User: Here is the target, a RidA family protein from Pseudomonadota: MDKEIIDVSPISEALAKGNIPLSPAVKANGFVFVSGLPPFDRATGAMVKGDIAAQTEASLENVKAALEAAGSSLDKVVKATIYISNAAWFSRVNEVYARYFPHDPPARTFVAVGSWPLEFDIEVECIALA

And here is the starting minibinder, 78 residues long: SRRLLRLIRRYARRAGLRLVRVRRDGDNLYLYFRARSRPNGPPVVQPINVDDEGDEEQARLLAYFVIRHVAARLAAAQ

Folding the sequences together gives this model.
């Protein structure tokens, strides 16, 4: 059984420089495990704020990039967990989510959490086939 | 770098933290934080590597992940 740490640029470099004990993606035993990823803009590194639909898109694009770095894809996701700061946004989040998982969607959990210390309202984590 | 420390101070404030000391040792900075709610509590020390300035994107991601990690450590220490 081998554990492979996936380099997800530019996140992995930031985590390493910050000495943060977290890997954005790990491959093991035929699966890819993607850490809950906040809705930062990949081109600028800035957190996407405000509109929950835009935040959902940014978070899912970050998950997609992590999966692709591991040689996987969104259509190989078997479990997704969505953490949101306000359960009232479920319908709007779901509209965006459905565009990313249009066929044979993965097992899914929505979880309402308290606020994060910084200004965003959603994270998405997932498990996918390698 | 001045940009990185400015971002760290800004993000710390938003997260209810204060950067109270910075110590440099070669390519490493040791950042000391307190929760603003506990100004006399023991600080949490977070080492970061600054051997490469990086662009603005890198500085933002670094500051974000550092502050998120430190905020969690300070919450757990209460």
């Amino acid at each position: 059984m081998d554990k492979e740490i996936i380099d997800v640029s530019p996140i992995s470099e930031a985590l390493a420089k910050g000495n943060i004990p977290l890997s954005p993606a790990v491959k093991a035993n035929g699966f890819v495990f993607v850490s809950g990823l906040p809705p930062f803009d990949r081109a600028t590194g800035a957190m996407v704020k405000g509109d929950i639909a835009a935040q959902t898109e940014a978070s899912l694009e970050n998950v997609k990039a992590a999966l692709e770095a591991a040689g996987s894809s969104l259509d190989k996701v078997v479990k997704a967990t969505i953490y949101i700061s306000n359960a009232a946004w479920f319908s709007r989040v779901n509209e965006v989510y459905a565009r990313y998982f249009p066929h044979d969607p993965p097992a899914r959990t929505f979880v309402a959490v308290g606020s994060w210390p910084l200004e965003f309202d959603i994270e998405v984590e997932c498990i996918a086939l390698a | 770098s001045r940009r990185l420390l400015r971002l760290i101070r800004r993000y710390a404030r938003r997260a209810g933290l204060r950067l109270v000391r910075v110590r440099r040792d070669g390519d490493n900075l040791y950042l000391y934080f307190r929760a603003r709610s506990r100004p006399n509590g023991p600080p949490v020390v977070q080492p970061i590597n600054v051997d490469d300035e990086g662009d603005e994107e890198q500085a933002r991601l670094l500051a974000y992940f550092v502050i998120r990690h430190v905020a969690a450590r300070l919450a757990a220490a209460q």

Where do they meet?

Reply: The binder's second helix lies against the target's helix at P10 to G18 and its loops around I20, F40, M47 and L118. The binder's third strand runs beside target K17 to N19, and its first helix approaches target P117. Nothing here is measured: structures and outcomes alike are computed predictions.

User: What does I48T+N49E+L61H+V66I do?

Reply: On the strand, I48 touches target G18 and N49 pairs backbones with K17. On the second helix, L61 rests against target P10, F40 and G45, while V66 grazes G18 and I20. The mutant is predicted to bind much more weakly. It has no reliable placement, so contacts cannot identify the cause.

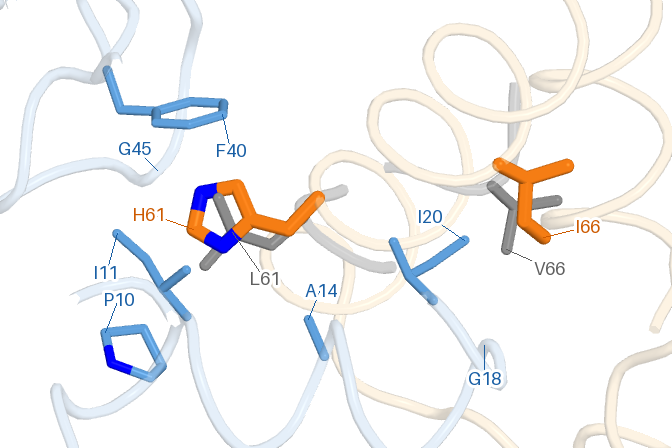
L61H and V66I near target P10, I20 and F40, with old side chains gray, new ones orange and target residues blue. Each close-up shows one of several predicted models, with close polar atoms joined by dashes; the text follows the consensus of the predictions, so the two can differ.

User: What about Y64Q+F65M?

Reply: Both sit on the second helix, Y64 against target P38, M47, L118 and F120, and F65 against I11 and L15. Predicted affinity decreases sharply, and no dependable pose emerges. Removing both rings may leave this hydrophobic surface poorly covered.

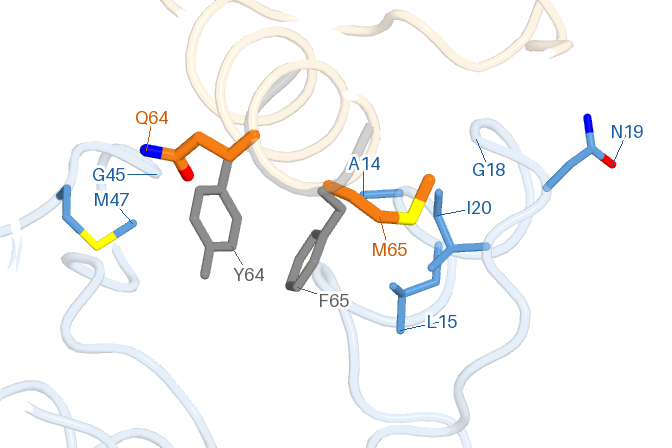
Y64Q+F65M, overlaid on the earlier pose, near target L15, I20 and M47.

User: And Q58R+R68Q?

Reply: On the same helix, Q58 hydrogen-bonds to target E13 and the A14 backbone, and R68 forms a salt bridge with E123. The pair is predicted to boost binding and becomes the best design so far. R58 bridges to target E13 and touches P10, while Q68 brushes W116 and P117. Binder L61 gains target I11, and Y64 and F65 gain F40, so the helix may sit more snugly.

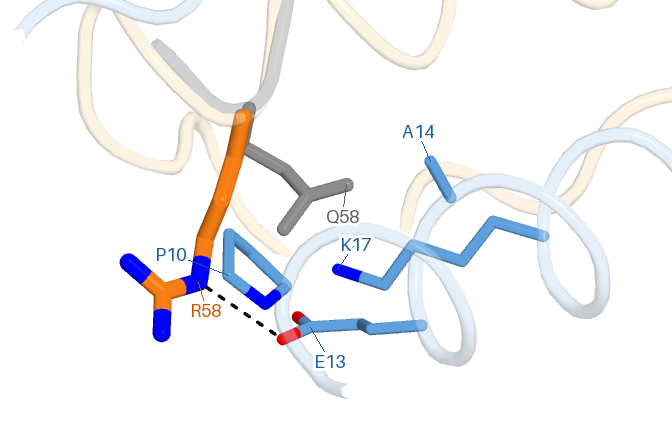
Q58R beside target P10, E13, A14 and K17.

User: How does N49S+L62F fare on that design?

Reply: N49 pairs with target K17, and the helix's L62 lies against A14 and K17. Much weaker binding is predicted. S49 keeps the backbone bond and F62 adds target G18, but binder L61 loses I11. The bulkier ring might displace the helix, though its effect is not isolated.

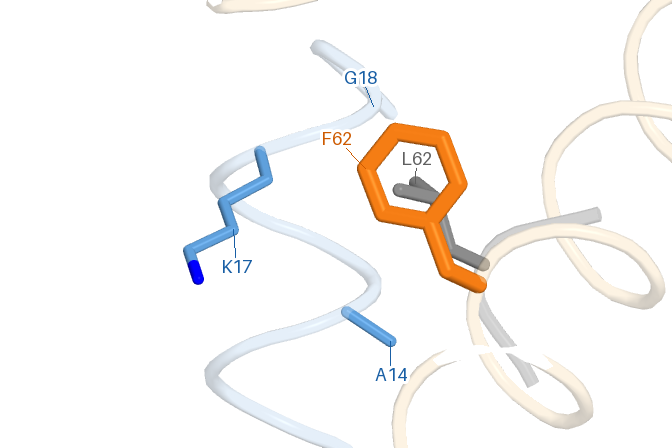
L62F beside target A14, K17 and G18.

User: What happens with E57A+L62R?

Reply: E57, early in the second helix, touches target P10 and T44, while L62 meets A14 and K17. The pair is predicted to be harmless, but is not kept. A57 retains target T44, and R62 retains both neighbors despite sharing K17's charge. Arginine's long stem may stand in for leucine.

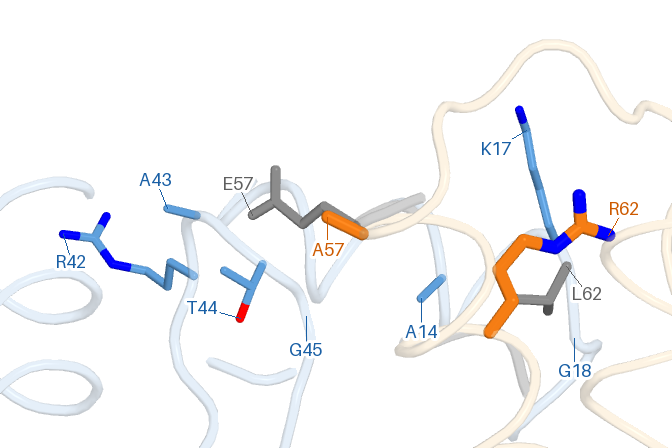
E57A+L62R near target A14, K17 and T44.

User: And N49D+L62D?

Reply: N49 and L62 both contact target K17, with L62 also on A14. This is predicted to diminish binding greatly. The aspartates keep those partners, but binder R58 loses its salt bridge to target E13. Added negative charge near E13 may be unfavorable.

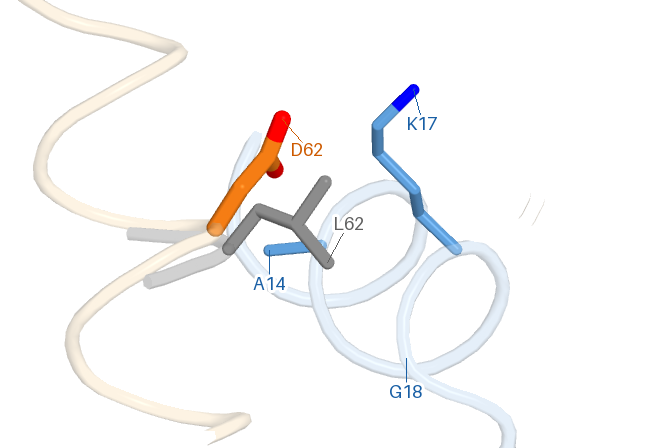
L62D beside target A14, K17 and G18.

User: What does E57T+V66H do?

Reply: E57 rests on target P10 and T44, and V66 only skims G18 and I20. Predicted affinity decreases steeply, leaving the binder's position uncertain. Both mutants that enlarge V66 behave this way, hinting at limited room, though neither changes it alone.

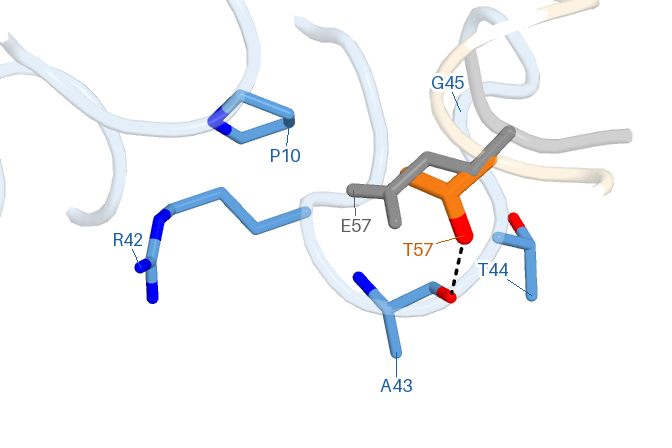
E57T near target P10 and R42 to G45.

User: What about Q46A+P47W, on the strand?

Reply: Q46 hydrogen-bonds to the backbone of target G18, and P47's backbone bonds to N19. The pair is predicted to be very harmful. W47 keeps its bond and leans on N19, but A46 makes no lasting contact, and binder R60 loses its bond to target T44. Losing those bonds, or proline's rigidity, may be responsible.

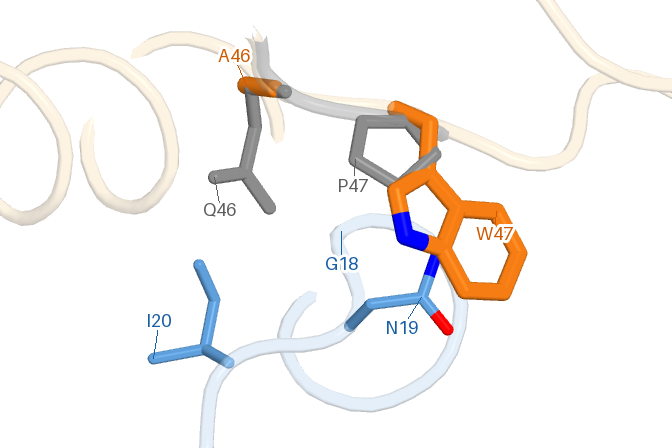
Q46A+P47W beside target G18, N19 and I20.

User: And A15L+L61Y?

Reply: A15, on the first helix, touches target P117, and L61 nestles among P10, I11, F40 and G45. The mutant is predicted to bind more weakly. Both larger residues keep their partners, but binder E57 loses target P10 and A71 loses P117, suggesting that bulk pushes neighbors away.

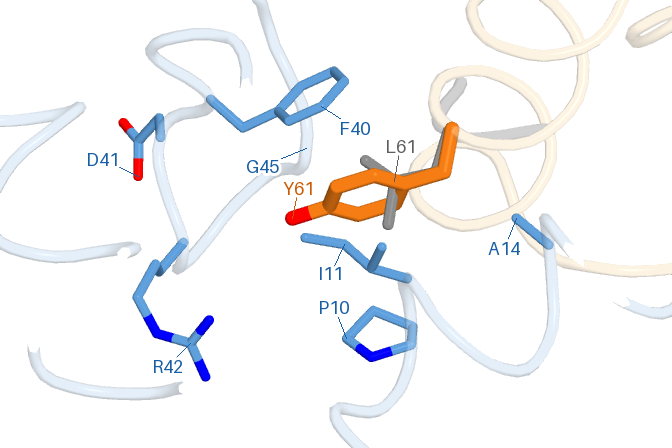
L61Y among target P10, I11, F40 and G45.

User: How about Y11Q+N49E+D51S+Y64E?

Reply: The first helix's Y11 touches target L118, N49 pairs with K17, and loop residue D51 grazes K17. Y64 covers target P38, F40, M47, L118 and F120. A large decrease in affinity is predicted, with no trustworthy pose. A charge facing that hydrophobic patch is one plausible cause.

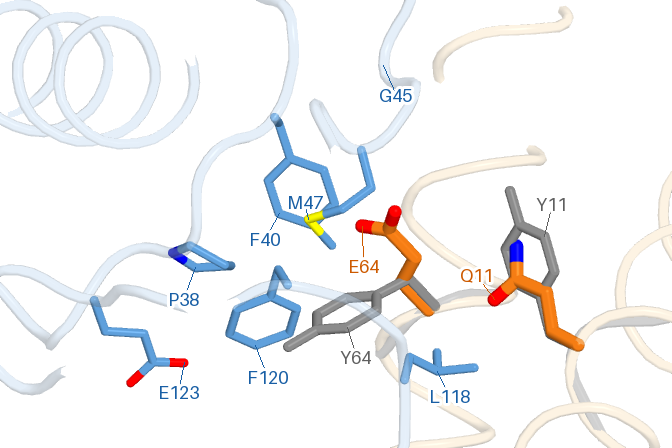
Y11Q and Y64E, overlaid on the earlier pose, near target M47, L118 and F120.

User: What does R14E+A15I+E57Y+I67K do?

Reply: R14 sits near the like-charged target K49, A15 touches P117, E57 meets P10 and T44, and the second helix's I67 contacts L118. Together they are predicted to diminish binding. Y57 bonds to the backbone of target R42 and K67 bridges to E119, but E14 and I15 contribute little contact. Binder Y64 loses target L118 and A71 loses P117, so lost packing may outweigh the polar gains.

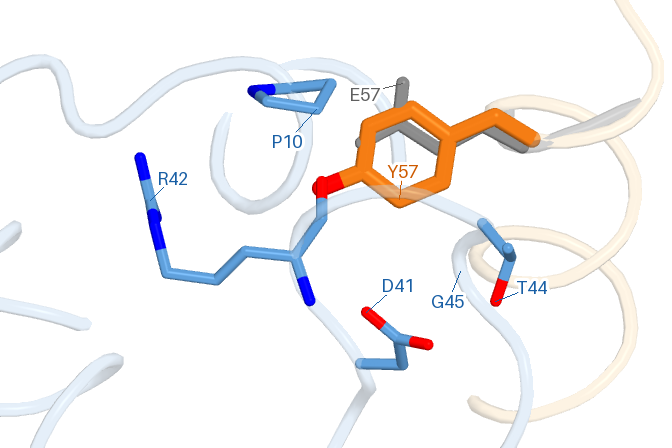
E57Y near target P10, R42, T44 and G45.

User: And E57A+R58V?

Reply: E57 touches target P10 and T44, while R58 touches P10 and bridges to E13. This mutant is predicted to bind more tightly and becomes the best design so far. A57 keeps target T44, and V58 lies against E13, A14 and K17. Compact nonpolar packing may suit this helix face, even though the salt bridge and the earlier gains at target I11 and F40 disappear.

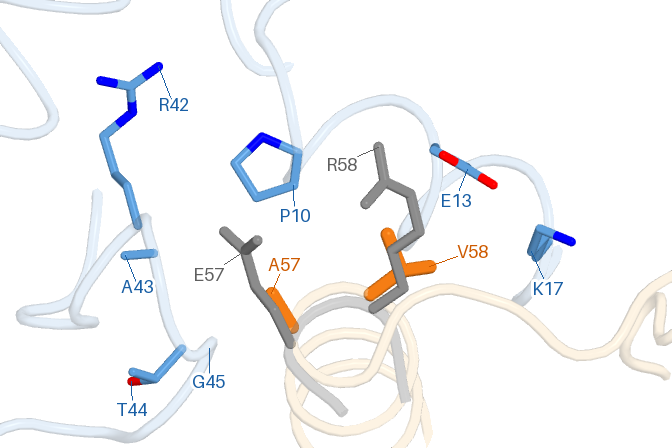
E57A+R58V near target P10, E13, K17 and T44.

User: From there, what about L61E+Y64F?

Reply: L61 contacts target P10, F40 and G45, and Y64 now contacts M47 and L118. Predicted affinity decreases. E61 trades target P10 for a bond to the I11 backbone, while F64 adds P38, F40 and F120. The likelier cost is burying glutamate's charge.

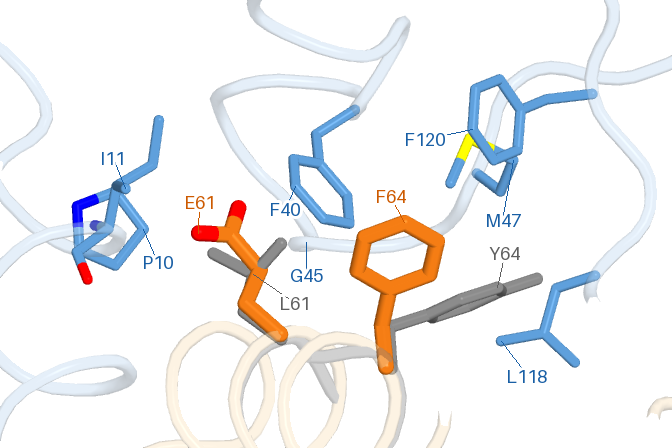
L61E+Y64F near target I11, F40, M47 and F120.

User: And D52G+Y64M?

Reply: Loop residue D52 bridges to target K17 but lies near the like-charged E13, and Y64 covers M47 and L118. Predicted affinity is essentially unchanged, and neither substitution is kept. M64 holds the same partners, suggesting that a ring is optional. G52 gives up both attraction and repulsion, which may offset each other.

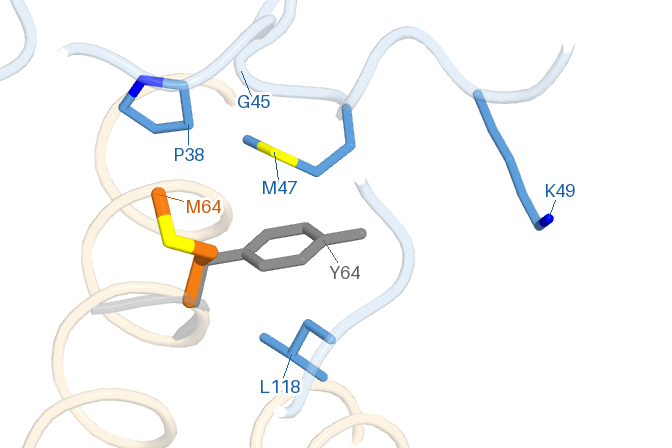
Y64M near target P38, M47 and L118.

User: How does R14D+L62K fare?

Reply: R14 is near target K49, and L62 rests on A14 and K17. The pair is predicted to be harmful. D14 grazes target L118, while K62 keeps leucine's partners and adds G18. The contacts do not explain this, and positive charge alone is a poor explanation, given the tolerated R62.

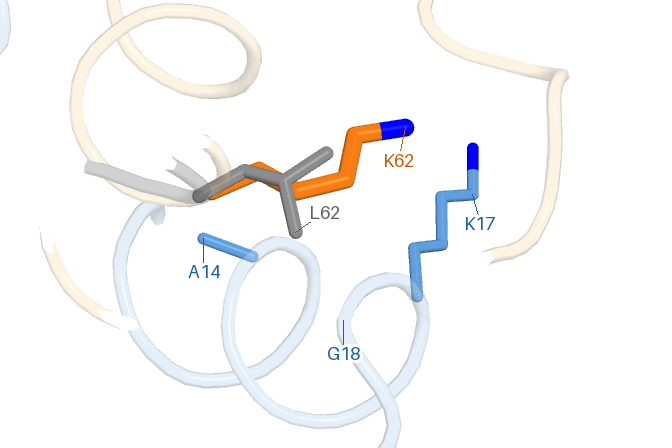
L62K beside target A14, K17 and G18.

User: What about I48V+D51E+Y64F+H69Y?

Reply: I48 touches target G18, D51 now bridges to K17, Y64 covers M47 and L118, and the second helix's H69 meets I20 and P21. The set is predicted to be helpful and becomes the best design so far. F64 adds target F120, Y69 keeps histidine's partners, V48 makes only glancing contact, and E51 loses the bridge. Binder Q46 and P47 engage target N19 further. Better aromatic packing or strand seating could be responsible, but no substitution is isolated.

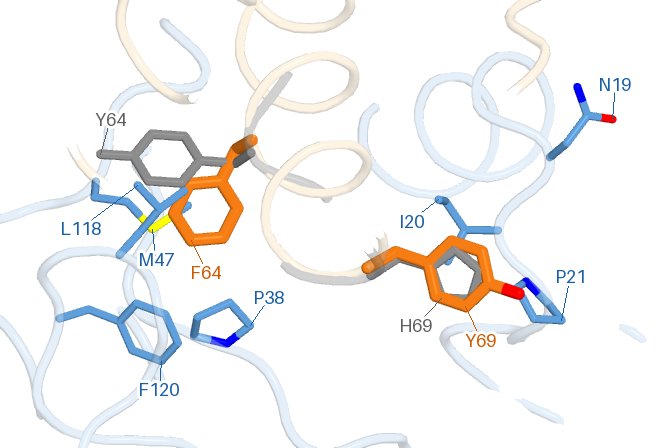
Y64F and H69Y near target I20, P21, M47, L118 and F120.

User: What does R14A+F65V do to that design?

Reply: R14 remains near target K49, and F65 touches I11, L15 and P38. The pair is predicted to leave binding about the same and is not kept. A14 brushes target P117 and L118, and V65 contacts L15 and I20. Binder L61 and F64 pick up target I11 and P38, perhaps compensating for the missing ring.

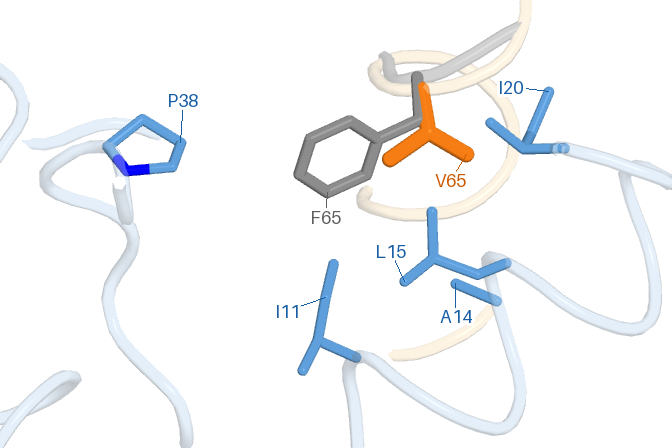
F65V among target I11, L15, I20 and P38.

User: And R60Q+Q68R?

Reply: On the second helix, R60 bonds to the backbone of target T44 and touches G45 and A46. Q68 lies on target P117 and L118, bonding to the latter's backbone. Predicted affinity holds about level, so the best design so far stays. Q60 touches target T44 and G45 without the bond, and R68 regains the E123 salt bridge, possibly an even trade.

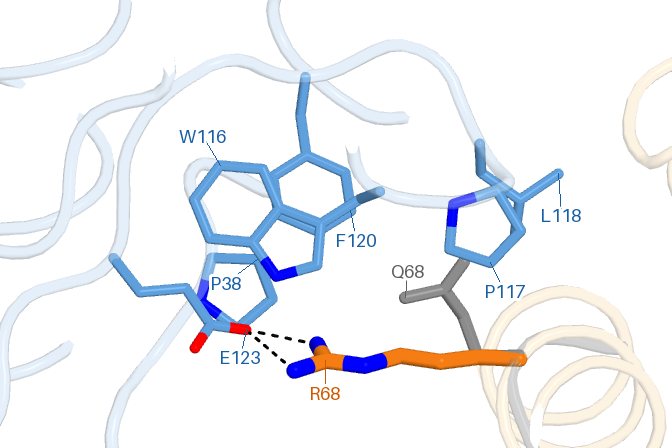
Q68R near target P117, L118 and E123.

User: Which design comes out best, and what does this target want?

Reply: The best carries I48V+D51E+E57A+Q58V+Y64F+R68Q+H69Y and is predicted to bind much more tightly than the start, with a confidently modelled interface.

Its sequence is: SRRLLRLIRRYARRAGLRLVRVRRDGDNLYLYFRARSRPNGPPVVQPVNVEDEGDEAVARLLAFFVIQYVAARLAAAQ

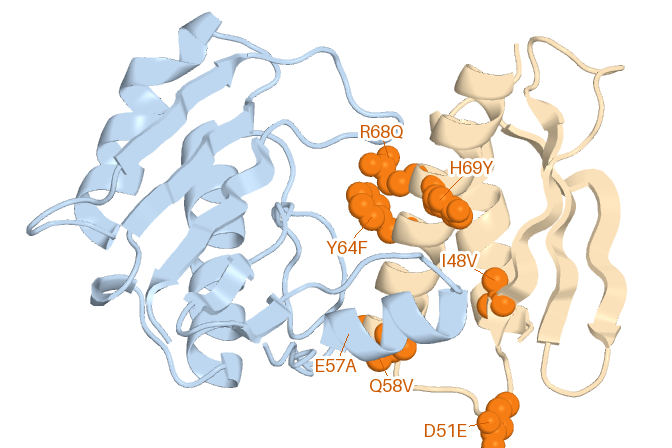
The final complex, with the target pale blue, the binder pale orange and side chains that differ from the start as orange spheres.

The predictions favor a largely nonpolar face on the binder's second helix. That means compact valine at 58 and leucine at 62 against target A14 and K17, leucine at 61 against P10 and F40, and an aromatic residue at 69 over I20 and P21. Position 64 suits phenylalanine, tyrosine or methionine against target M47 and L118, and 65 suits phenylalanine or valine against L15. Alongside, binder Q46, P47 and N49 supply hydrogen bonds to target K17 to N19. Positions 60 and 68 accept arginine or glutamine in the combinations tried.

Since substitutions always come in groups, the warnings are inferences. The predictions favor keeping those strand residues and V66, avoiding polar or bulkier residues at 61, avoiding glutamine or glutamate at 64, and avoiding phenylalanine, aspartate or lysine at 62. They also favor preserving the packing on target P117 and L118 over exchanging it for a salt bridge to E119.